# Supplementary Note: Residue Replacements in a Minibinder Against an Archaeal ArsR Family Regulator

## The target and its site

The target was an ArsR family transcriptional regulator from Archaea, possibly one domain of the full protein. Members of this family are typically DNA-binding repressors, many of which respond to metal ions.

Target sequence: MTRVKVITDIGELVSVFRSLDTELKAQVFRELVDNWRTEREIQEKYGKEGVRVLKFFEKLKLVETRWQTSKDGKTEKGYHSYYSAYNINCGAPMNEIIDVIYVAGMSDSEFKKWEDKIIDLVGTSGMFAGDVAEKLNVSSTFLKSIVRRSLKLDYKGHRIEVISV

The binder was an 83-residue helical minibinder.

Starting binder sequence: SEHEIVKKALDEISDELSKATEKNAEEAADKILDKIEKLVKKFKFTSEHLTQLLFIFYFLYKLIRKNKKLLKRLKKVMKEVFQ

Computed backbone of the complex, before any changes:
């Protein structure tokens, strides 16, 4: 089955870049493009780190799952890539493209500094994204890219909020 | 065709980039940026070429992100490609 992800919001590229940016991630993803694979099969070939990658893909909704019966008769979860291709059709200004690349590729420690600043600023109530961008003196695209990279922050409408437990 | 000439050149650049290490990162980045600059001056890029260049620029950034001089050059080349 052929599904194509059409990317029209440049910030969506953050997760695309980060999903394939290590050899292990690329290897695990290639396992899933043409074949259904189980967590066990990934663990056997790539170890616990491969399973972490598999779960990462599931969180990003880059894979679909199905229940299937193993040769041993056990029920187990199979994984397959959800999209076979990406269509990147963004009429984005140059400064937005630069912001996305920089945020997607910045070190984890630098990213955490920005993430923590935003968490501290928005608090328990959240804050309108425009106000966050103004207070931090960053572009809206830079801010959006940080939030899209984050597992702790999300948009709720036009507000940025800390994800509740 | 012109599309295929550019595609082949970008594939070669992608291969060079995948082989770059921290030891030769600066030399590799300069060479790759030289090649991209020549391509943008000679050819017009399709959306397929631009998509591949986005990934090339992302990996270049990760390779040289601690080098301010090369980052300034990278930004300049990106502006030439995406203007």
């Amino acid at each position: 089955m052929t599904r194509v992800k059409v990317i029209t919001d440049i910030g969506e590229l953050v997760s695309v870049f980060r999903s394939l940016d290590t050899e292990l991630k690329a290897q695990v993803f290639r396992e899933l493009v043409d074949n259904w694979r189980t967590e066990r099969e990934i663990q056997e070939k790539y170890g616990k780190e491969g399973v972490r990658v598999l779960k990462f893909f599931e969180k990003l909704k880059l894979v679909e799952t199905r229940w299937q019966t193993s040769k041993d008769g056990k029920t187990e979860k199979g994984y397959h890539s959800y999209y076979s291709a990406y269509n990147i059709n963004c009429g984005a200004p140059m400064n937005e493209i630069i912001d996305v690349i920089y945020v997607a590729g910045m070190s984890d420690s630098e990213f955490k500094k920005w993430e923590d600043k935003i968490i501290d600023l928005v608090g328990t109530s959240g804050m309108f994204a425009g106000d966050v961008a103004e207070k931090l003196n960053v572009s809206s695209t830079f801010l959006k890219s940080i939030v899209r990279r984050s597992l702790k922050l999300d948009y709720k409408g036009h507000r940025i909020e800390v994800i509740s437990v | 065709s012109e599309h295929e000439i550019v595609k082949k050149a970008l594939d070669e650049i992608s291969d060079e980039l995948s082989k770059a290490t921290e030891k030769n990162a600066e030399e590799a980045a300069d060479k790759i940026l030289d090649k991209i600059e020549k391509l943008v001056k000679k050819f017009k890029f399709t959306s397929e070429h631009l998509t591949q260049l986005l990934f090339i620029f992302y990996f270049l950034y990760k390779l040289i992100r601690k080098n301010k001089k090369l980052l300034k050059r990278l930004k300049k080349v990106m502006k030439e490609v995406f203007q």

All structures and binding outcomes described here were computed, not measured; each verdict on binding came from a model's estimate of the interface, and whether any design binds in reality is unknown.

The modelled site lay mainly on two helical stretches of the target. One ran from Leu13 to Asp21 and offered Val16, Phe17 and the acidic Asp21. The other ran from Met94 to Gly105 and offered Ile97, Ile98, Ile101 and Tyr102. Target residues Ile88 to Ala92 and the loop residues Met106 and Ser107 completed it. The surface was therefore largely greasy, with one prominent negative charge.

The binder met it with helices 3 and 4. On helix 3, Thr51, Leu54, Phe55, Tyr58, Phe59, Tyr61 and Lys62 made contacts, followed by Arg65 in the loop. On helix 4, Lys75, Met78, Lys79 and Phe82 did so. Each mutant below was built on the current lead, which at first was the starting design.

## The Arg65 loop, Lys75 and Tyr58

The first mutant combined R65K and K75R. Binder Arg65 had hydrogen-bonded to the backbone of target Gly105 and packed against Ser107, while binder Lys75 had packed against target Ile98. Predicted affinity was lower, and the current lead was kept. Lys65 retained the Gly105 hydrogen bond but lost Ser107, and Arg75 still covered Ile98. The smaller contact area of Lys65 may have contributed, though the pair was not separated.

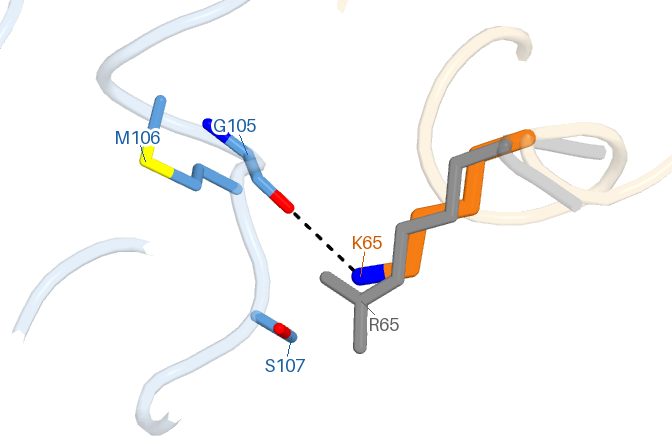
Close-up of R65K, with the old side chain gray, the new one orange, and target residues Gly105, Met106 and Ser107 blue. In every panel, a dashed line is a polar contact in that particular model; only those that persist from model to model count as bonds in the text.

The next mutant paired Y58R with K75R. Binder Tyr58 had packed against target Phe17, Asp21, Ala104 and Gly105 and had hydrogen-bonded to Asp21; Lys75 had again rested on Ile98. The pair was predicted to weaken binding greatly, so the lead did not change. The model gave no reliable placement for either new side chain. Arg58 could in principle have paired with Asp21, but it lacked the aromatic ring that had covered Phe17, a probable cost.

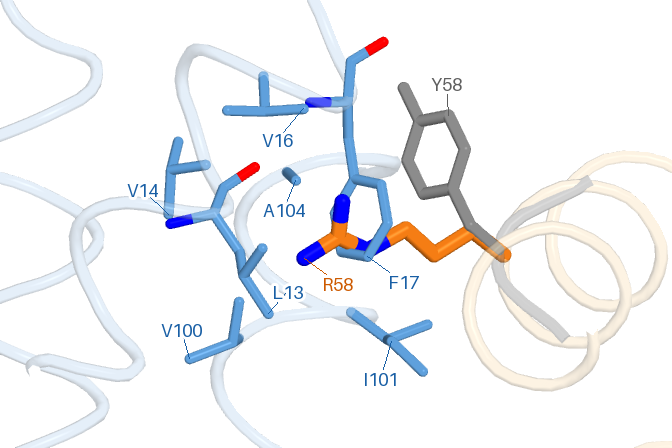
Close-up of Y58R, laid onto the earlier design's pose, with target residues including Phe17, Ile101 and Ala104.

Y58L was then tried together with R65H, altering the same tyrosine and the loop arginine that had held Gly105 and Ser107. Predicted affinity was much lower, and the lead stood. Again no trustworthy pose emerged. Leu58 was greasy enough for Phe17 but could not hydrogen-bond to Asp21, which may explain part of the loss; R65H may explain some as well.

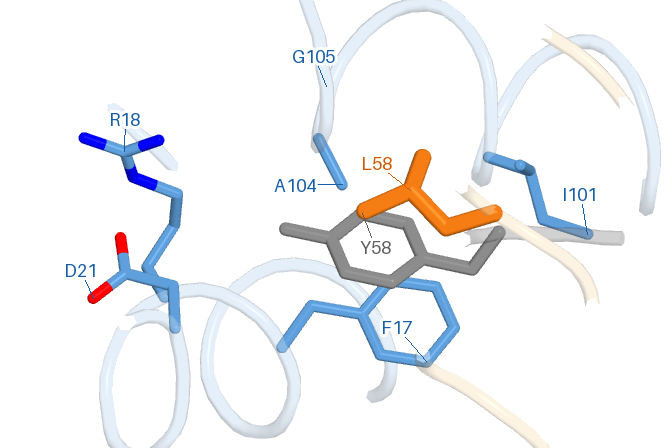
Close-up of Y58L, with target residues including Phe17, Asp21, Ala104 and Gly105.

## Position 71 and the core of helix 3

L71V changed a helix 4 residue of the binder that had made only marginal contact with target Tyr102. This single replacement was predicted to strengthen binding, and the mutant became the current lead. Val71 now packed against Tyr102, although binder Met78 lost its contacts with Ile98 and Ile101. The smaller side chain perhaps fitted better beside the tyrosine.

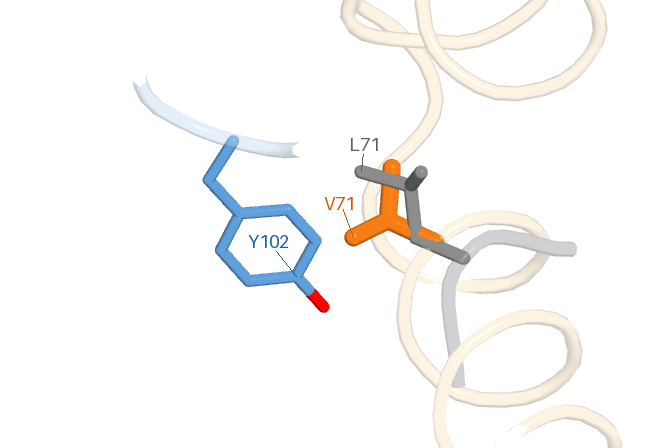
Close-up of L71V beside target residue Tyr102.

Y58V tested position 58 alone, where Tyr58 still touched Phe17, Asp21, Ala104 and Gly105. Predicted affinity was far lower, and the L71V lead was retained. Val58 kept Phe17 and Ala104 and reached Ile101, but Asp21 and Gly105 were lost. Elsewhere, binder Phe57 and Met78 gained Ile101 while Tyr61 lost it. Valine has neither an aromatic ring nor a hydroxyl, so it probably could not replace what tyrosine supplied.

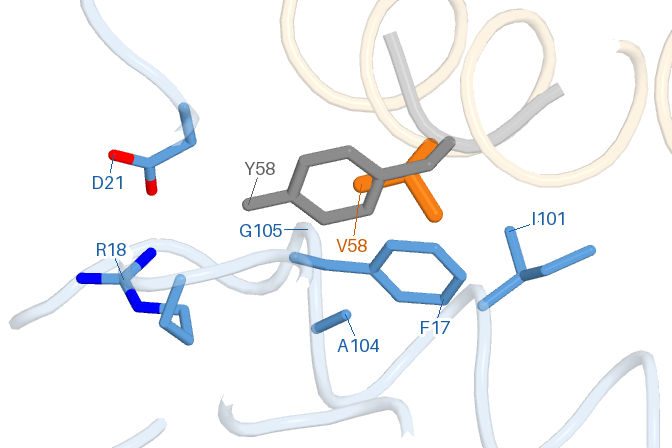
Close-up of Y58V, with target residues including Phe17, Asp21, Ile101 and Ala104.

The following mutant carried F55M and R65K. Binder Phe55 had packed against target Val16 and Phe17, and Arg65 had its usual contacts with Gly105 and Ser107. Binding was predicted to weaken severely, leaving the lead in place. Neither new side chain could be placed with confidence. Methionine is greasy but not aromatic, so a lost ring at Phe17 is one possible reason, with R65K another.

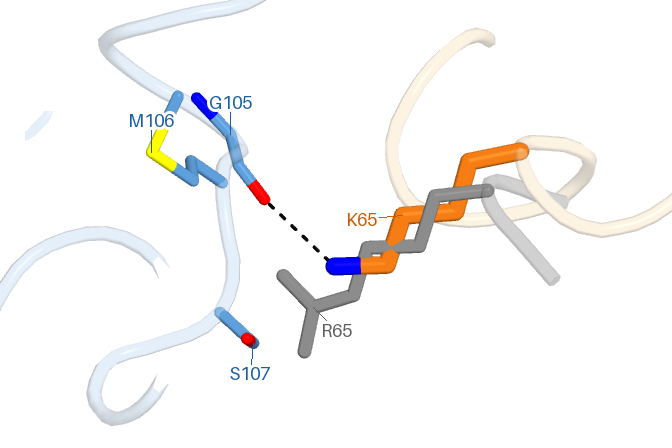
Close-up of R65K, made together with F55M, with target residues Gly105, Met106 and Ser107.

R65M isolated the loop position, removing the side chain that had bonded to the Gly105 backbone and packed against Ser107. Predicted affinity was lower, though not drastically so, and the lead remained. Met65 packed against target Met106 instead, while binder Leu54 lost Phe17 and Lys79 lost Ile98. An uncharged, greasy side chain could not restore the polar link to Gly105, the likeliest penalty.

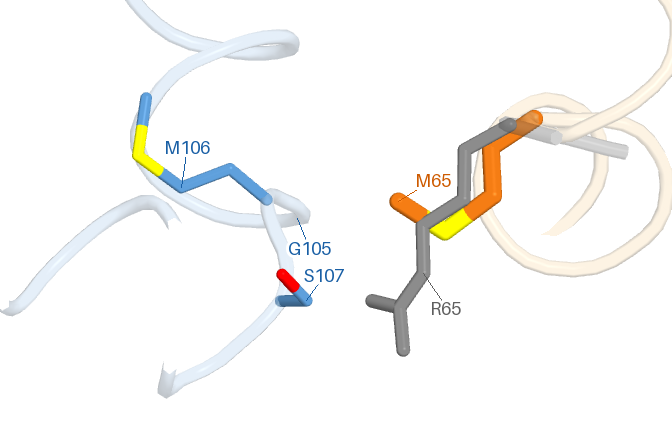
Close-up of R65M, with target residues Gly105, Met106 and Ser107.

L54H and Y58Q came next as a pair. Binder Leu54 had packed against target Phe17, next to Tyr58 with its contacts to Phe17, Asp21, Ala104 and Gly105. The pair was predicted to weaken binding greatly, and the lead was unchanged. No dependable pose was found. Both replacements put more polar, non-matching groups against Phe17, which plausibly hurt, but their shares cannot be told apart.

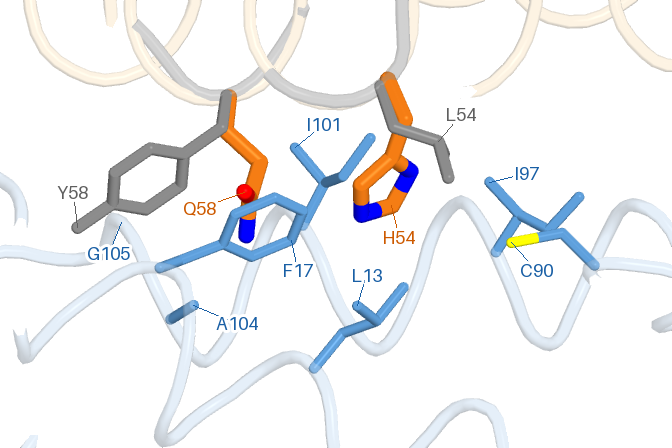
Close-up of Y58Q and L54H, laid onto the earlier design's pose, with target residues including Phe17, Cys90, Ile101 and Ala104.

## The charged and aromatic rim of helix 3

H49E and K62R were made together. Binder His49 had no steady contact with the target, whereas Lys62 formed a salt bridge with target Asp21 and packed against Gly105. Predicted affinity was essentially unchanged, and the lead was kept. Arg62 preserved the salt bridge but sat near the like-charged target Arg18; Glu49 touched nothing steadily. Binder Thr51 and Tyr58 gained hydrogen bonds to the backbones of Ile88 and Ala104. Either positive side chain evidently could pair with Asp21, which fits the neutral result.

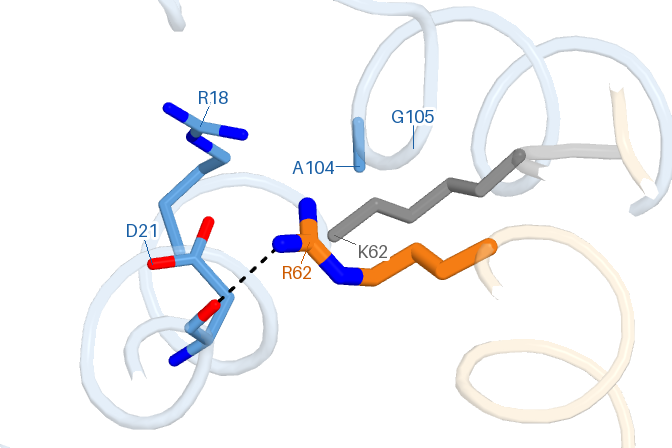
Close-up of K62R, with target residues Arg18, Asp21, Ala104 and Gly105.

Y61I was a single replacement of a binder tyrosine that had packed against target Ile101, Tyr102 and Gly105. It was predicted to weaken binding greatly, and the lead held. The model lost a confident pose. Isoleucine is greasy but has no ring, suggesting that aromatic surface mattered here.

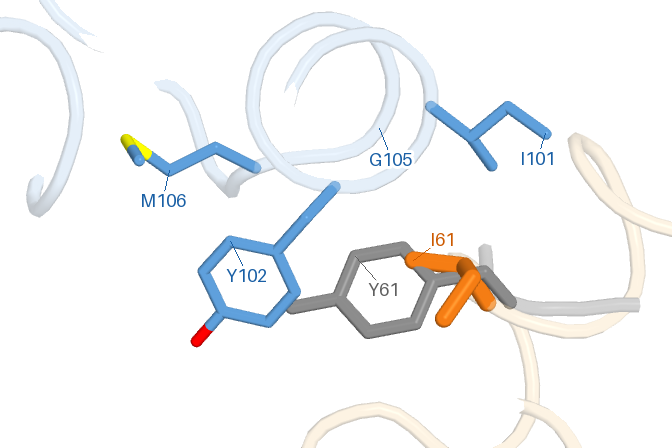
Close-up of Y61I, with target residues Ile101, Tyr102, Gly105 and Met106.

Y61K and R65Y altered that same tyrosine along with the arginine bonded to Gly105. Predicted affinity fell steeply, and the lead was not replaced. Neither side chain was placed reliably. A charged lysine was probably a poor match for Ile101, though R65Y could also have contributed.

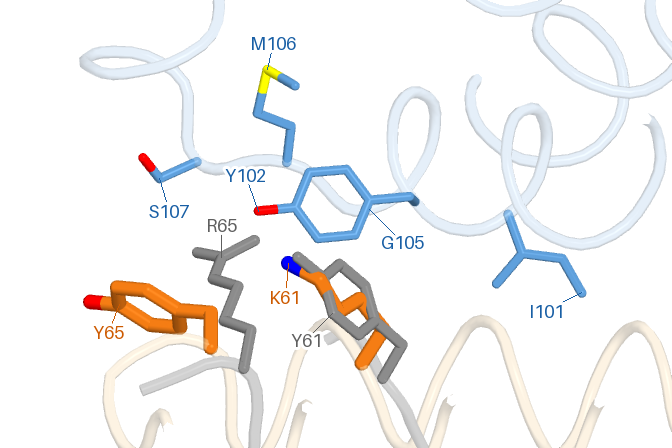
Close-up of Y61K and R65Y, with target residues including Ile101, Tyr102, Gly105 and Ser107.

F55N and R65K returned to the phenylalanine on Val16 and Phe17 and to the loop arginine. The mutant was predicted to bind far more weakly, and the lead stayed. Its pose was again uncertain. Asparagine is small and polar, ill-suited to two greasy neighbours, but the pairing leaves the cause open.

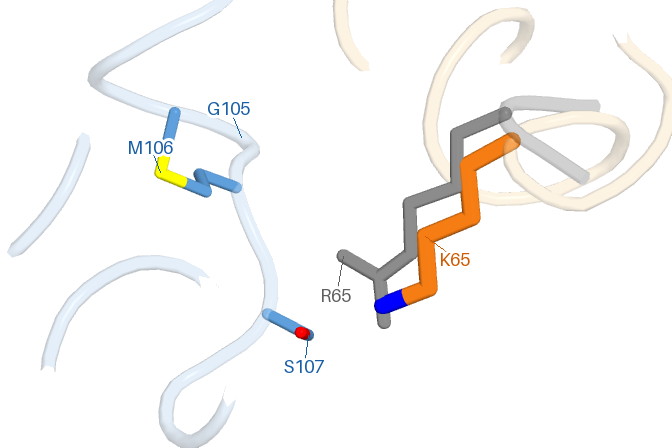
Close-up of R65K, made together with F55N, with target residues Gly105, Met106 and Ser107.

F59W was combined with R65A. Binder Phe59 had packed against target Asp21, and Arg65 had held Gly105 and Ser107. Predicted affinity was much lower, so the lead was retained. With no confident pose, the contacts do not explain the result; the loss of arginine's polar group at position 65 is only one candidate.

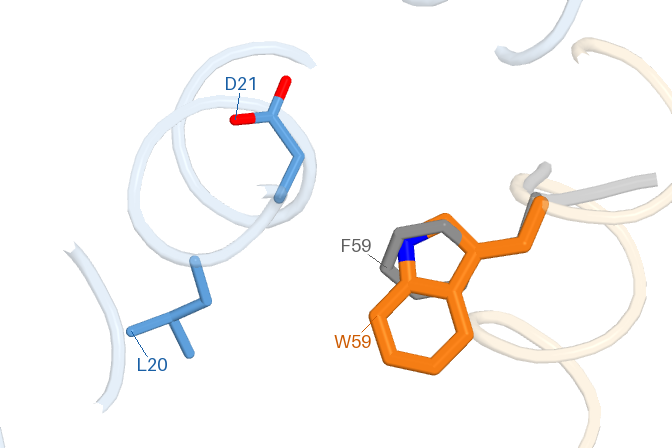
Close-up of F59W, with target residues Leu20 and Asp21.

## Helix 4 and the Ile88 to Met94 edge

S47N and K75E were introduced together. Binder Ser47 had made no steady contact, and Lys75 had packed against target Ile98. The pair was predicted to strengthen binding and became the current lead. Asn47 now hydrogen-bonded to the backbone of target Ile88, and Glu75 still packed against Ile98. The longer polar side chain at position 47 may have helped, but K75E was not tested separately.

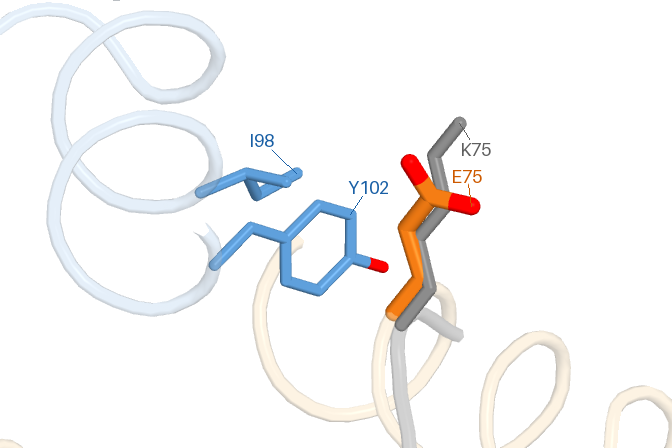
Close-up of K75E, with target residues Ile98 and Tyr102.

E12N and F82W followed. Binder Glu12, on helix 1, had no steady contact, while Phe82 had packed against target Met94 and Ile97. Predicted affinity was higher, and this mutant became the current lead. Trp82 kept both contacts and added a hydrogen bond to the backbone of Cys90. Asn47 also gained Cys90, and Met78 gained Met94 and Ile98, while Lys79 lost Met94. Tryptophan's larger ring and polar group offer a likely reason; Asn12 still touched nothing.

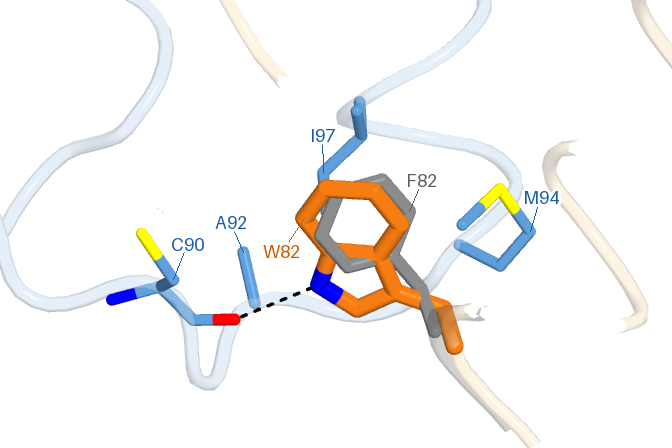
Close-up of F82W, with target residues Cys90, Ala92, Met94 and Ile97.

L54E and Y61F were tried on that lead. Binder Leu54 had packed against target Phe17 and Cys90, and Tyr61 against Ile101, Tyr102 and Gly105. Binding was predicted to weaken greatly, and the lead was kept. No reliable pose was obtained. A charged glutamate was probably unwelcome beside Phe17, though the loss of Tyr61's hydroxyl was not ruled out.

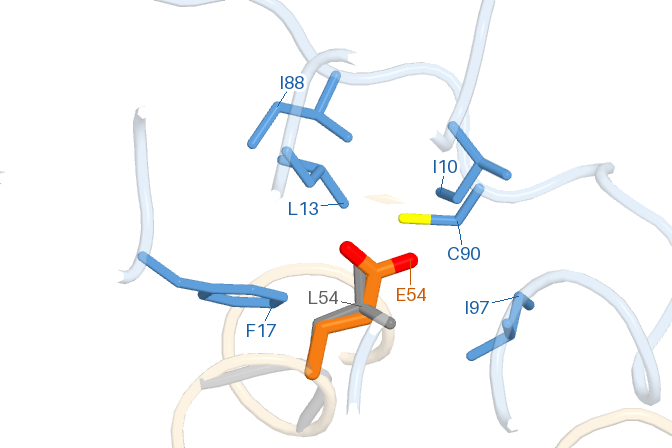
Close-up of L54E, laid onto the earlier design's pose, with target residues including Phe17, Ile88, Cys90 and Ile97.

## The final design

The best design overall was the lead carrying L71V, S47N, K75E, E12N and F82W. Its predicted affinity was much higher than that of the starting design, and its modelled interface was confident. In it, Glu75 also hydrogen-bonded to target Tyr102.

Final binder sequence: SEHEIVKKALDNISDELSKATEKNAEEAADKILDKIEKLVKKFKFTNEHLTQLLFIFYFLYKLIRKNKKLVKRLEKVMKEVWQ

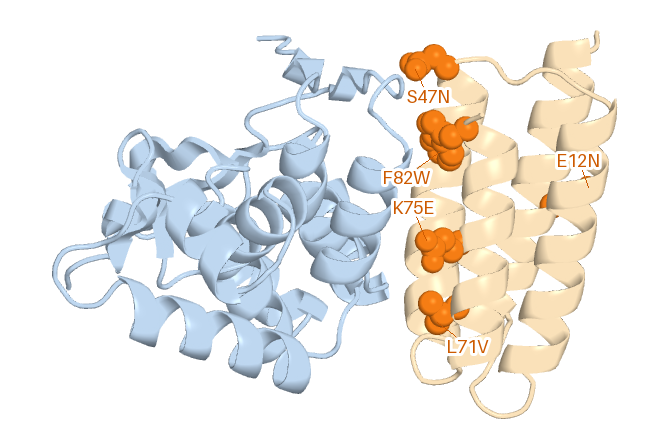
The whole final complex, with the target pale blue, the binder pale orange, and the side chains that differ from the start shown as orange spheres.

## What this target wants from a binder

The predictions favored an aromatic, greasy helix 3 with a few well-placed polar groups. Position 58 had the clearest demand: tyrosine covered Phe17 and bonded to Asp21, and valine alone was far worse. Position 61 also favored tyrosine over isoleucine. Leucine at 54 and phenylalanine at 55 and 59 appeared worth keeping, although their replacements were tested only in pairs.

Position 62 favored a positive charge facing Asp21, with lysine and arginine seemingly interchangeable. Position 65 favored arginine; methionine alone was worse, and no other replacement there accompanied a gain. On helix 4, valine at 71 suited Tyr102. Tryptophan at 82 and asparagine at 47, each reaching target backbone near Ile88 and Cys90, appeared helpful, with their partners' shares unresolved. The predictions advised against trading the helix 3 aromatics for smaller or charged side chains, and against giving up the polar link to Gly105.